A lysine at the end of a helix stands out in this site on a DUF3658 domain-containing protein from unclassified Acidovorax: both chains of the starting antibody Fv meet around it. Every structure and outcome here is computational, with each verdict drawn from a predicted interface rather than an experiment.

Target sequence: MSRTKTSDFQLHEDIRCVGGESDNQEPDGPLSAGQQARIEALSQRQVAAADDALMSAAAPHWQKVARLVAEVMTSNWPNKPSGIADVYYAQRVDLLVQKGILEAQGDLRRMRFSEVRLAISQKPT

Starting Fv: VH: QVQLVQSGAEVKKPGASVKVSCKASGYTYTSWFMHWVRQAPGQGLEWMGNILMDGDVINYAEKFKNRVTMTRDTSISTAYMELSRLRSDDTAVYYCARMNTYGYLDYWGQGTLVTVSS VL: DIVMTQSPLSLPVTPGEPASISCRSSQNLASSFGNNYLEWYLQKPGQSPQLLIYKASNRFSGVPDRFSGSGSGTDFTLKISRVEAEDVGVYYCFQSFGRPSTFGQGTKVEIK

The predicted pose of the binder on its target:
Amino acid sequence: MSRTKTSDFQLHEDIRCVGGESDNQEPDGPLSAGQQARIEALSQRQVAAADDALMSAAAPHWQKVARLVAEVMTSNWPNKPSGIADVYYAQRVDLLVQKGILEAQGDLRRMRFSEVRLAISQKPT
Amino acid sequence: QVQLVQSGAEVKKPGASVKVSCKASGYTYTSWFMHWVRQAPGQGLEWMGNILMDGDVINYAEKFKNRVTMTRDTSISTAYMELSRLRSDDTAVYYCARMNTYGYLDYWGQGTLVTVSS
Amino acid sequence: DIVMTQSPLSLPVTPGEPASISCRSSQNLASSFGNNYLEWYLQKPGQSPQLLIYKASNRFSGVPDRFSGSGSGTDFTLKISRVEAEDVGVYYCFQSFGRPSTFGQGTKVEIK
Repeated sequence: MSRTKTSDFQLHEDIRCVGGESDNQEPDGPLSAGQQARIEALSQRQVAAADDALMSAAAPHWQKVARLVAEVMTSNWPNKPSGIADVYYAQRVDLLVQKGILEAQGDLRRMRFSEVRLAISQKPT
Repeated sequence: QVQLVQSGAEVKKPGASVKVSCKASGYTYTSWFMHWVRQAPGQGLEWMGNILMDGDVINYAEKFKNRVTMTRDTSISTAYMELSRLRSDDTAVYYCARMNTYGYLDYWGQGTLVTVSS
Repeated sequence: DIVMTQSPLSLPVTPGEPASISCRSSQNLASSFGNNYLEWYLQKPGQSPQLLIYKASNRFSGVPDRFSGSGSGTDFTLKISRVEAEDVGVYYCFQSFGRPSTFGQGTKVEIK
């Protein structure tokens, strides 16, 4: 059995490649009305659990927001809500950045093209 | 039902320090930030700072940065605000207020009057 | 620091009439996702402040529907469609978008 297809990663582009034309210009898809209603029905305990999961998965080094969100969505943690869209977790990341828990670079509405890390300093400006 | 209960009124001399406590009770969810806000007699609300109750984030207003220390003891769900080198214009009611995970202050303590007089 | 500017600072009203309070921020309070992190608080005489409106336009639980918030970005408005005697007190706008968080100066609403 020959393994002569080492170049197929290059030719086929890894499934990790950003698909579709002009993805770097469009924000992540908006939440549907149904998705928004589901998010608005979350309890404070469920929202706090999601934030705790994001903070626990975050690191002192830069990582893609999409990677962080995927890690949280695929792992088990207490009070994890079911059926919650990835854009919701990106909205929570944005709030954690605003509050100084995380630092960000890039456009947080585009989670595959933005990064976060745990904030090092929390001094007011 | 969440309640924030603050320590009692205090009378201090200029140059002293005061430490106000704020105990949270009655809940099924984790507090996020505890904010400290003061109000001098006849004046508006003045934000002093906040502390993340379950982590290592503290933010101080620049005006108080060199005189205020905010701490917490998570084992008893209590936040503390200590203001040092008190002056007469530090006479105020000091409030704690809980920020929930949606980012707004939904519960406030009853306030603690601190009177600074010679 | 984000400066919050309220107008008017004093607002005498007749019961049953509408009231309107303006708040302007020195910086945009909208998140990347379009949420405006602006709250309105009421402090009734002798009481702690209480939340009326969050995210510029959402009434907090138990707040009567005569209270409404509107605006976005840097300009926000609180309206009371028909003022009642229990509505007297000082109204504050507040932002927790930036660090540090800041209050407006307050608007004292009185019956007369």

Numbering is sequential along each chain; binder residues carry VH or VL, and unprefixed residues belong to the target. At the start, VH W32, VH F33 and VH M99 surround that lysine, K99. CDR-H3 lies against Q44, V47 and A48, while VL F33 covers A90, Q91, D94 and R109.

The first candidate, VH L52Y + VL F97L + VL R99K, is predicted to perform better than the starting design and becomes the incumbent. In CDR-H2, the tyrosine keeps leucine's contact with I101 and also reaches M55, plausibly covering more nonpolar surface. In CDR-L3, VL L97 still rests on Q98, while VL K99 gives up arginine's hydrogen bond to the Q98 backbone. CDR-H3 also gains bonds to the Q44 backbone. No single mutation can take the credit.

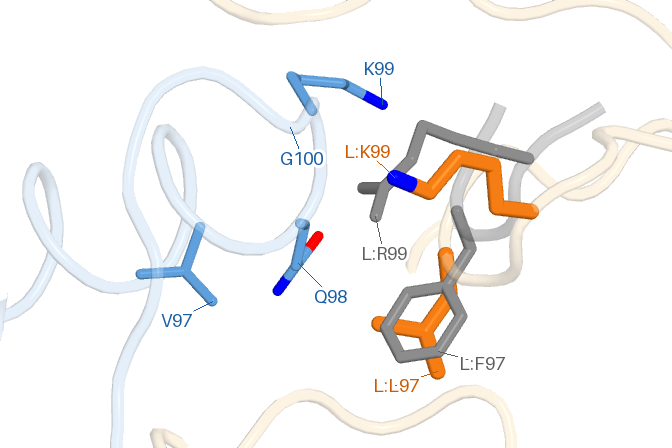
VL R99K and VL F97L beside target V97, Q98, K99 and G100, with old side chains gray, new ones orange and target residues blue. The close-ups each come from a single predicted structure, whose polar contacts are dashed; the text goes by what most predictions agree on, which may be fewer bonds.

Next to the incumbent, VH D56E is expected to bind far worse and is dropped. The CDR-H2 aspartate only grazes S121, whereas the longer glutamate hydrogen-bonds to it through its own backbone. These contacts do not explain the loss.

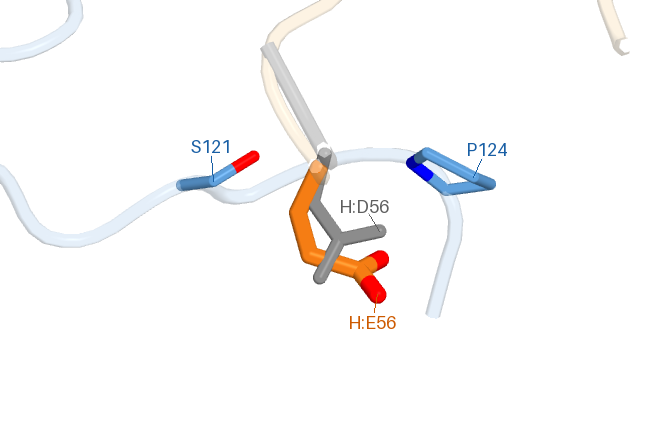
VH D56E near target S121 and P124.

For VH R98S + VL F33E, the predicted outcome is a large loss of affinity. The candidate has no reliable placement on the target. In the incumbent, VH R98 of CDR-H3 merely brushes Q44, but VL F33 of CDR-L1 lies across V87, A90, Q91, D94, L108 and R109. Replacing that ring with a negative charge near D94 could be costly, though the two mutations are not separated.

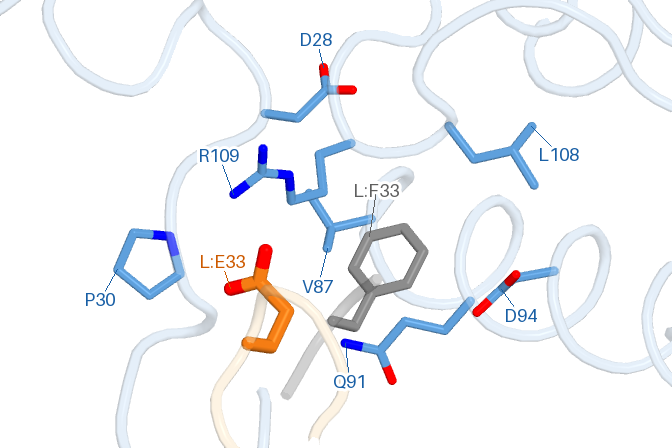
VL F33E, overlaid on the earlier pose, with target V87, Q91, D94, L108 and R109.

With VH Y29N in place, modelled binding is far weaker. This CDR-H1 tyrosine has only a glancing contact with Q44, yet the asparagine candidate cannot be positioned with confidence. The ring may support the loop's shape; its target contact alone does not account for the result.

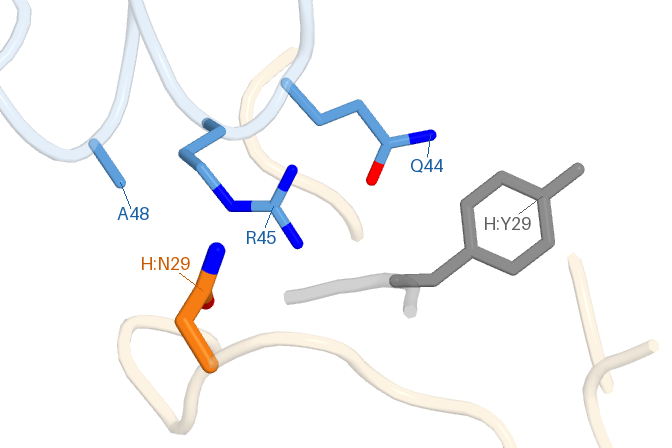
VH Y29N, overlaid on the earlier pose, near target Q44, R45 and A48.

The takeaway for VH T30E + VH F33Y + VL Y37H is that predicted binding deteriorates sharply. Beforehand, in CDR-H1, VH T30 has no stable partner and VH F33 sits against K99 and I101, while VL Y37 of CDR-L1 touches L95. No dependable pose emerges afterwards. Added polarity at these packing sites is one possible cause.

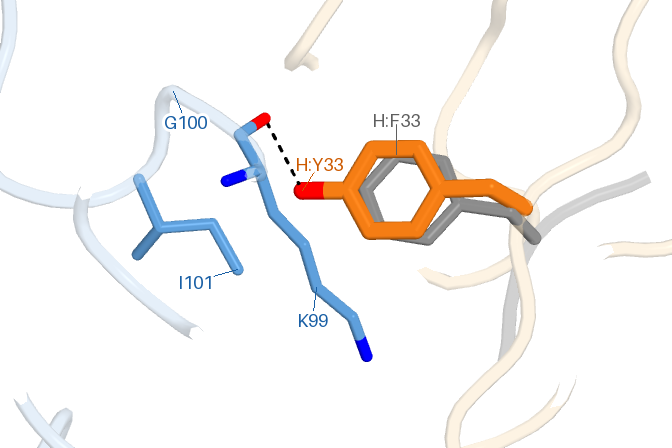
VH F33Y with target K99, G100 and I101.

Against the incumbent, VL N35A is predicted to make a better binder, and it is carried forward. The CDR-L1 asparagine skims Q91, and alanine has no persistent contact at all. Removing a polar amide that lacks a good partner may lower the cost of shedding water, or may help the loop settle.

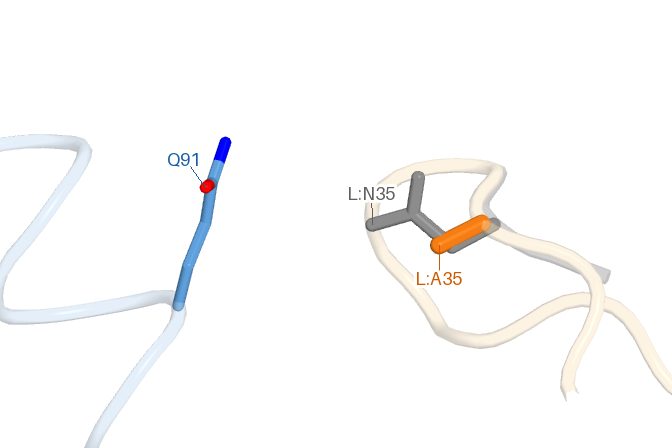
VL N35A beside target Q91.

The VH W32Y + VH D56E candidate performs far worse than the incumbent in the prediction. Tryptophan in CDR-H1 lies on L95 and K99, whereas the smaller tyrosine holds neither. VH position 56 loses the backbone bond it now has to S121, and CDR-H3 loses contacts with S43 and Q44. New CDR-H1 hydrogen bonds to Q44 and D52 apparently do not compensate, and VH D54 comes close to the like-charged D52.

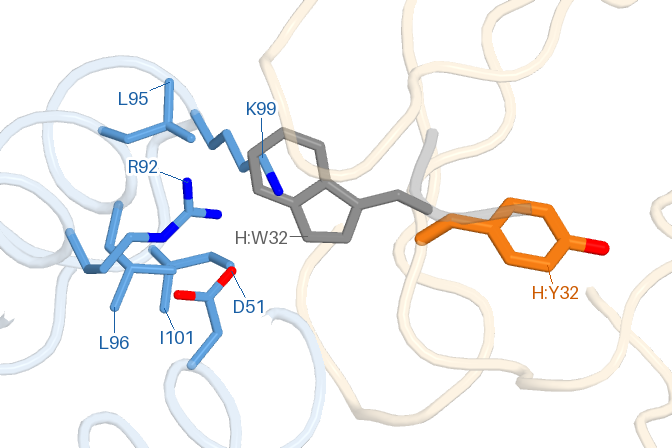
VH W32Y among target D51, R92, L95, L96, K99 and I101.

Compared with the incumbent, VH D56E + VL P100V is expected to bind better, and both mutations stay. The glutamate only brushes S121 and Q122, and neither proline nor valine in CDR-L3 holds a target contact. Nearby, however, the VL G98 backbone gains hydrogen bonds to Q98 and K99, and VL K99 pairs backbone to backbone with Q98. Contacts with M55 and P124 lapse. Removing proline may free the loop to make those bonds, but VL P100V is not tested alone.

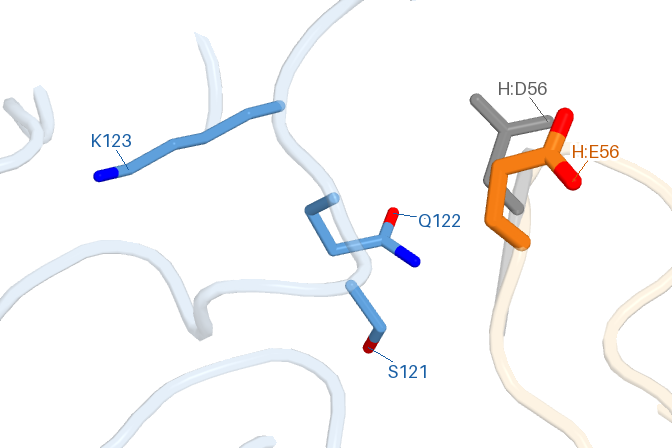
VH D56E near target S121, Q122 and K123.

For VH W32R + VH Y52F + VL G98S, the prediction is a loss of affinity. Arginine leaves tryptophan's patch of L95, K99 and I101 for a salt bridge with D52 and a bond to the A48 backbone. Phenylalanine lies against M55 and I101, while serine in CDR-L3 loses both of glycine's backbone bonds. The new polar contacts seem a poor trade, and the incumbent stands.

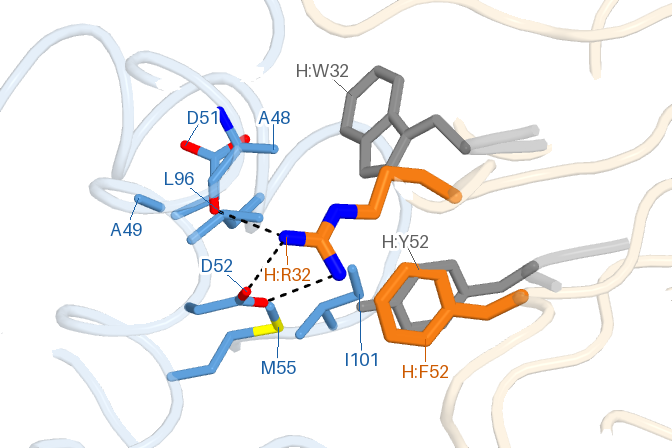
VH W32R and VH Y52F with target A48, D51, D52, M55, L96 and I101.

With VL F33K + VL K99Y in place, the Fv is modelled to bind far worse. It finds no trustworthy pose, so only the old contacts can be read. One mutation removes the ring spanning V87, A90 and L108; the other puts a bulky ring where CDR-L3 bonds to Q98. Either charge at VL position 33 has now accompanied a large loss, suggesting a preference for a nonpolar side chain.

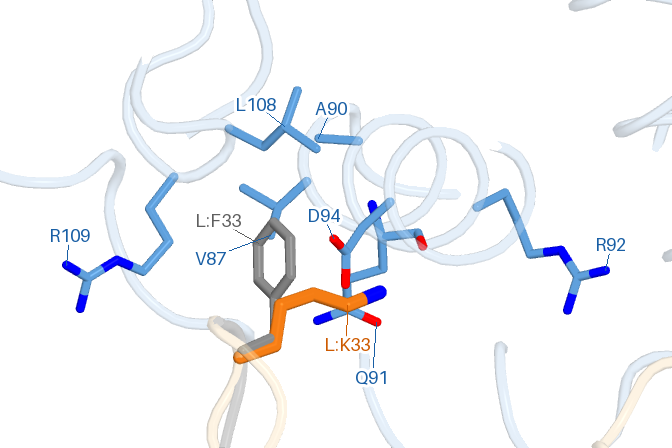
VL F33K, overlaid on the earlier pose, with target V87, A90, Q91, D94, L108 and R109.

The takeaway for VH M34I is that predicted binding holds about steady. Neither hydrophobic side chain at this CDR-H1 position makes a lasting target contact. A hydrogen bond from VH R98 to Q44 disappears at little apparent cost. The incumbent keeps its methionine.

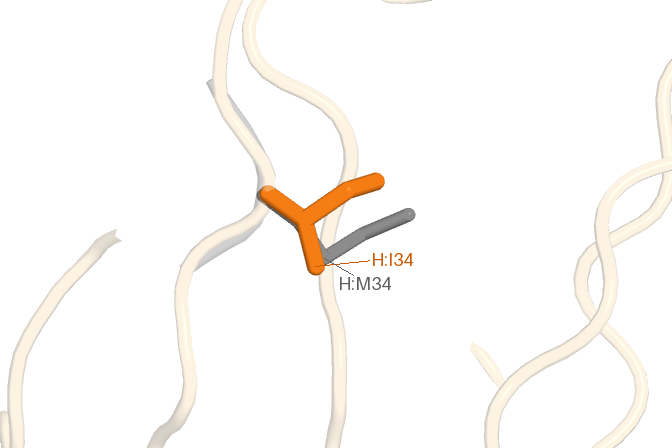
VH M34I, with no target residue close enough to be drawn.

VH T101Y + VL L97I is predicted to leave the Fv a better binder, and this candidate becomes the incumbent. In CDR-H3, tyrosine retains threonine's packing against V47 and A48 and uses its backbone to bond with Q44 and R92. The larger ring may cover this helix face more fully. VL position 97 remains at the fringe of Q98, and VH Y52 regains M55. Each mutation's share of the gain is unresolved.

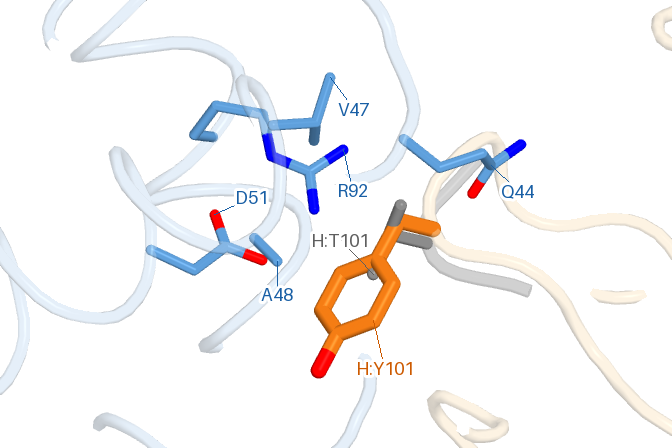
VH T101Y with target Q44, V47, A48, D51 and R92.

The VH Y52F + VH N59R + VH Y102G candidate is computed to perform far worse than the incumbent. In CDR-H3, VH Y102 bonds to the backbones of L42 and Q44 and rests on S43, Q44 and V47; glycine keeps none of this and just grazes L95. In CDR-H2, phenylalanine preserves the M55 and I101 contacts, while arginine bonds to the backbone of G100 instead of K99. Three CDR-L3 backbone bonds also vanish. The missing CDR-H3 ring is a likely, though unproven, contributor.

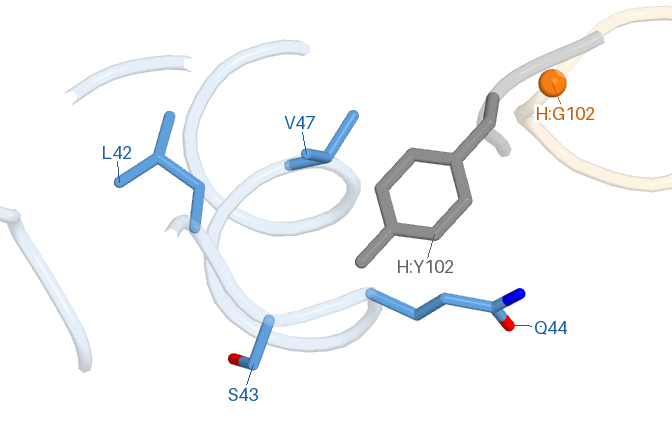
VH Y102G beside target L42, S43, Q44 and V47.

Next to the incumbent, VH N100L is expected to bind far worse. The CDR-H3 asparagine sits against Q44, while the similarly sized leucine finds no steady partner. VH Y29 also shifts from Q44 to R45, and VH W32 loses L95 and K99. The polar amide may therefore help organize the neighboring loops.

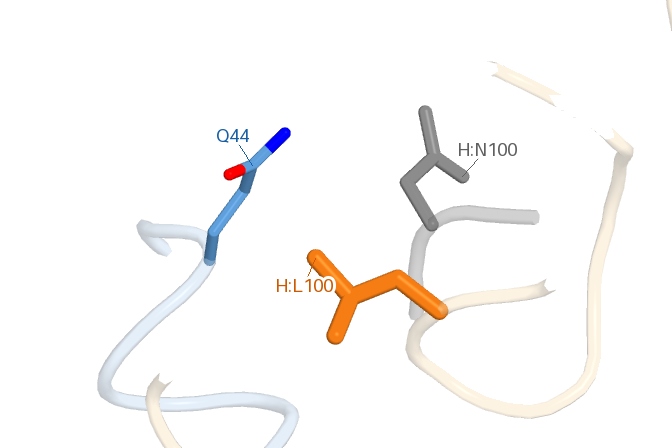
VH N100L beside target Q44.

For VH Y101N + VL S32Y + VL I97N, the computed outcome is a large drop in affinity. VH N101 still bonds to Q44 and R92 but no longer covers V47 and A48, and VH Y102 loses both bonds to the target backbone. In CDR-L1, tyrosine exchanges serine's R109 contact for D94, G106, D107 and L108, while VL position 97 stays marginal. The added VL contacts apparently cannot offset a loosened CDR-H3.

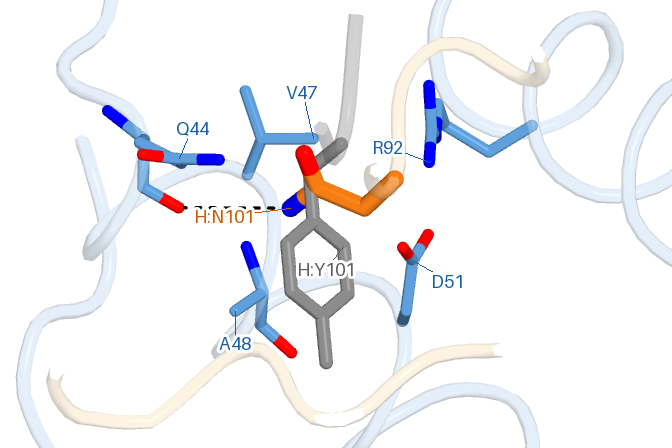
VH Y101N with target Q44, V47, A48, D51 and R92.

With VH Y101I + VL S32D in place, modelled binding is much weaker. Isoleucine keeps V47, A48 and the R92 bond but loses the bond to Q44, and VH Y102 lets go of the L42 backbone. The aspartate gains a backbone bond to R109, yet sits near the acidic D94 and D107. Both charge repulsion and a weaker CDR-H3 grip could contribute.

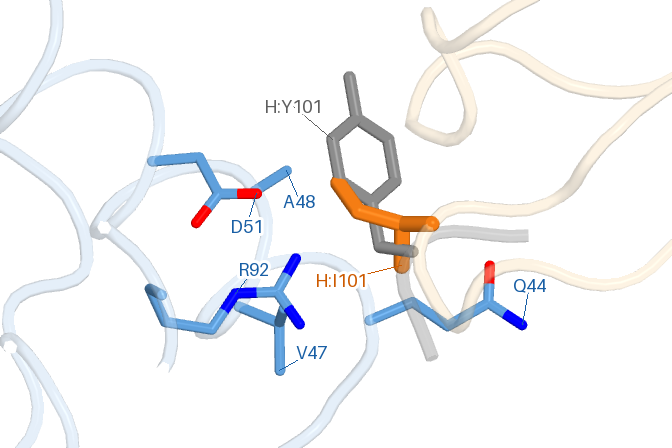
VH Y101I with target Q44, V47, A48, D51 and R92.

The takeaway for VH W32L + VH F33Y + VL K99R is that predicted binding falls steeply. Leucine scarcely reaches I101, where tryptophan spans L95, K99 and I101. VH Y33 keeps its packing and bonds to the K99 backbone, but VH N59 loses its own bond there. VL R99 reproduces lysine's contacts. Lost tryptophan coverage is the most visible explanation, although it is not isolated.

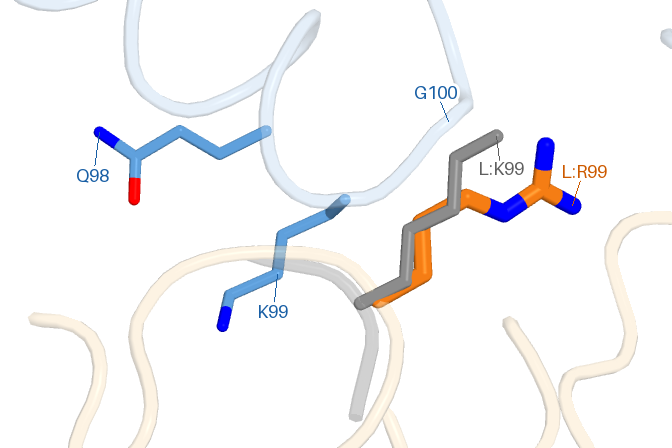
VL K99R beside target Q98, K99 and G100.

The best design overall is the incumbent established by VH T101Y + VL L97I, which is predicted to bind far better than the starting Fv. Relative to the start, it carries VH L52Y + VH D56E + VH T101Y + VL N35A + VL F97I + VL R99K + VL P100V.

Final Fv: VH: QVQLVQSGAEVKKPGASVKVSCKASGYTYTSWFMHWVRQAPGQGLEWMGNIYMDGEVINYAEKFKNRVTMTRDTSISTAYMELSRLRSDDTAVYYCARMNYYGYLDYWGQGTLVTVSS VL: DIVMTQSPLSLPVTPGEPASISCRSSQNLASSFGANYLEWYLQKPGQSPQLLIYKASNRFSGVPDRFSGSGSGTDFTLKISRVEAEDVGVYYCFQSIGKVSTFGQGTKVEIK

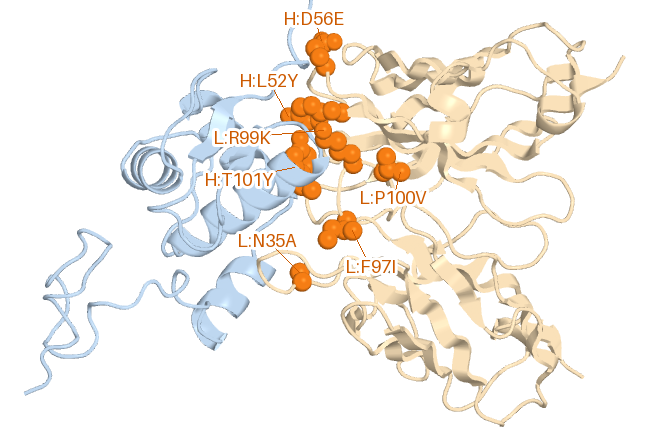
The whole final complex, with the target pale blue, the binder pale orange and side chains that differ from the start as orange spheres.

For this target, the predictions favor aromatic cover over three patches. Along L42 to A48, they favor tyrosines at VH 101 and VH 102, supported by VH N100 and VH Y29. Across M55, L95, K99 and I101, they favor tryptophan at VH 32, phenylalanine at VH 33 and an aromatic ring at VH 52. Over V87, A90 and L108, they favor phenylalanine at VL 33. A small residue at VL 35 also suits the site, as does a CDR-L3 whose backbone reaches Q98 and K99, here with glycine at VL 98 and valine at VL 100.

The predictions disfavor shrinking the main rings, charging VL 33, placing an acid near D94 and D107, or replacing VH N100 with leucine. Most of these preferences are inferred from combined mutations, and an extra hydrogen bond or salt bridge is not by itself a sign of better predicted binding.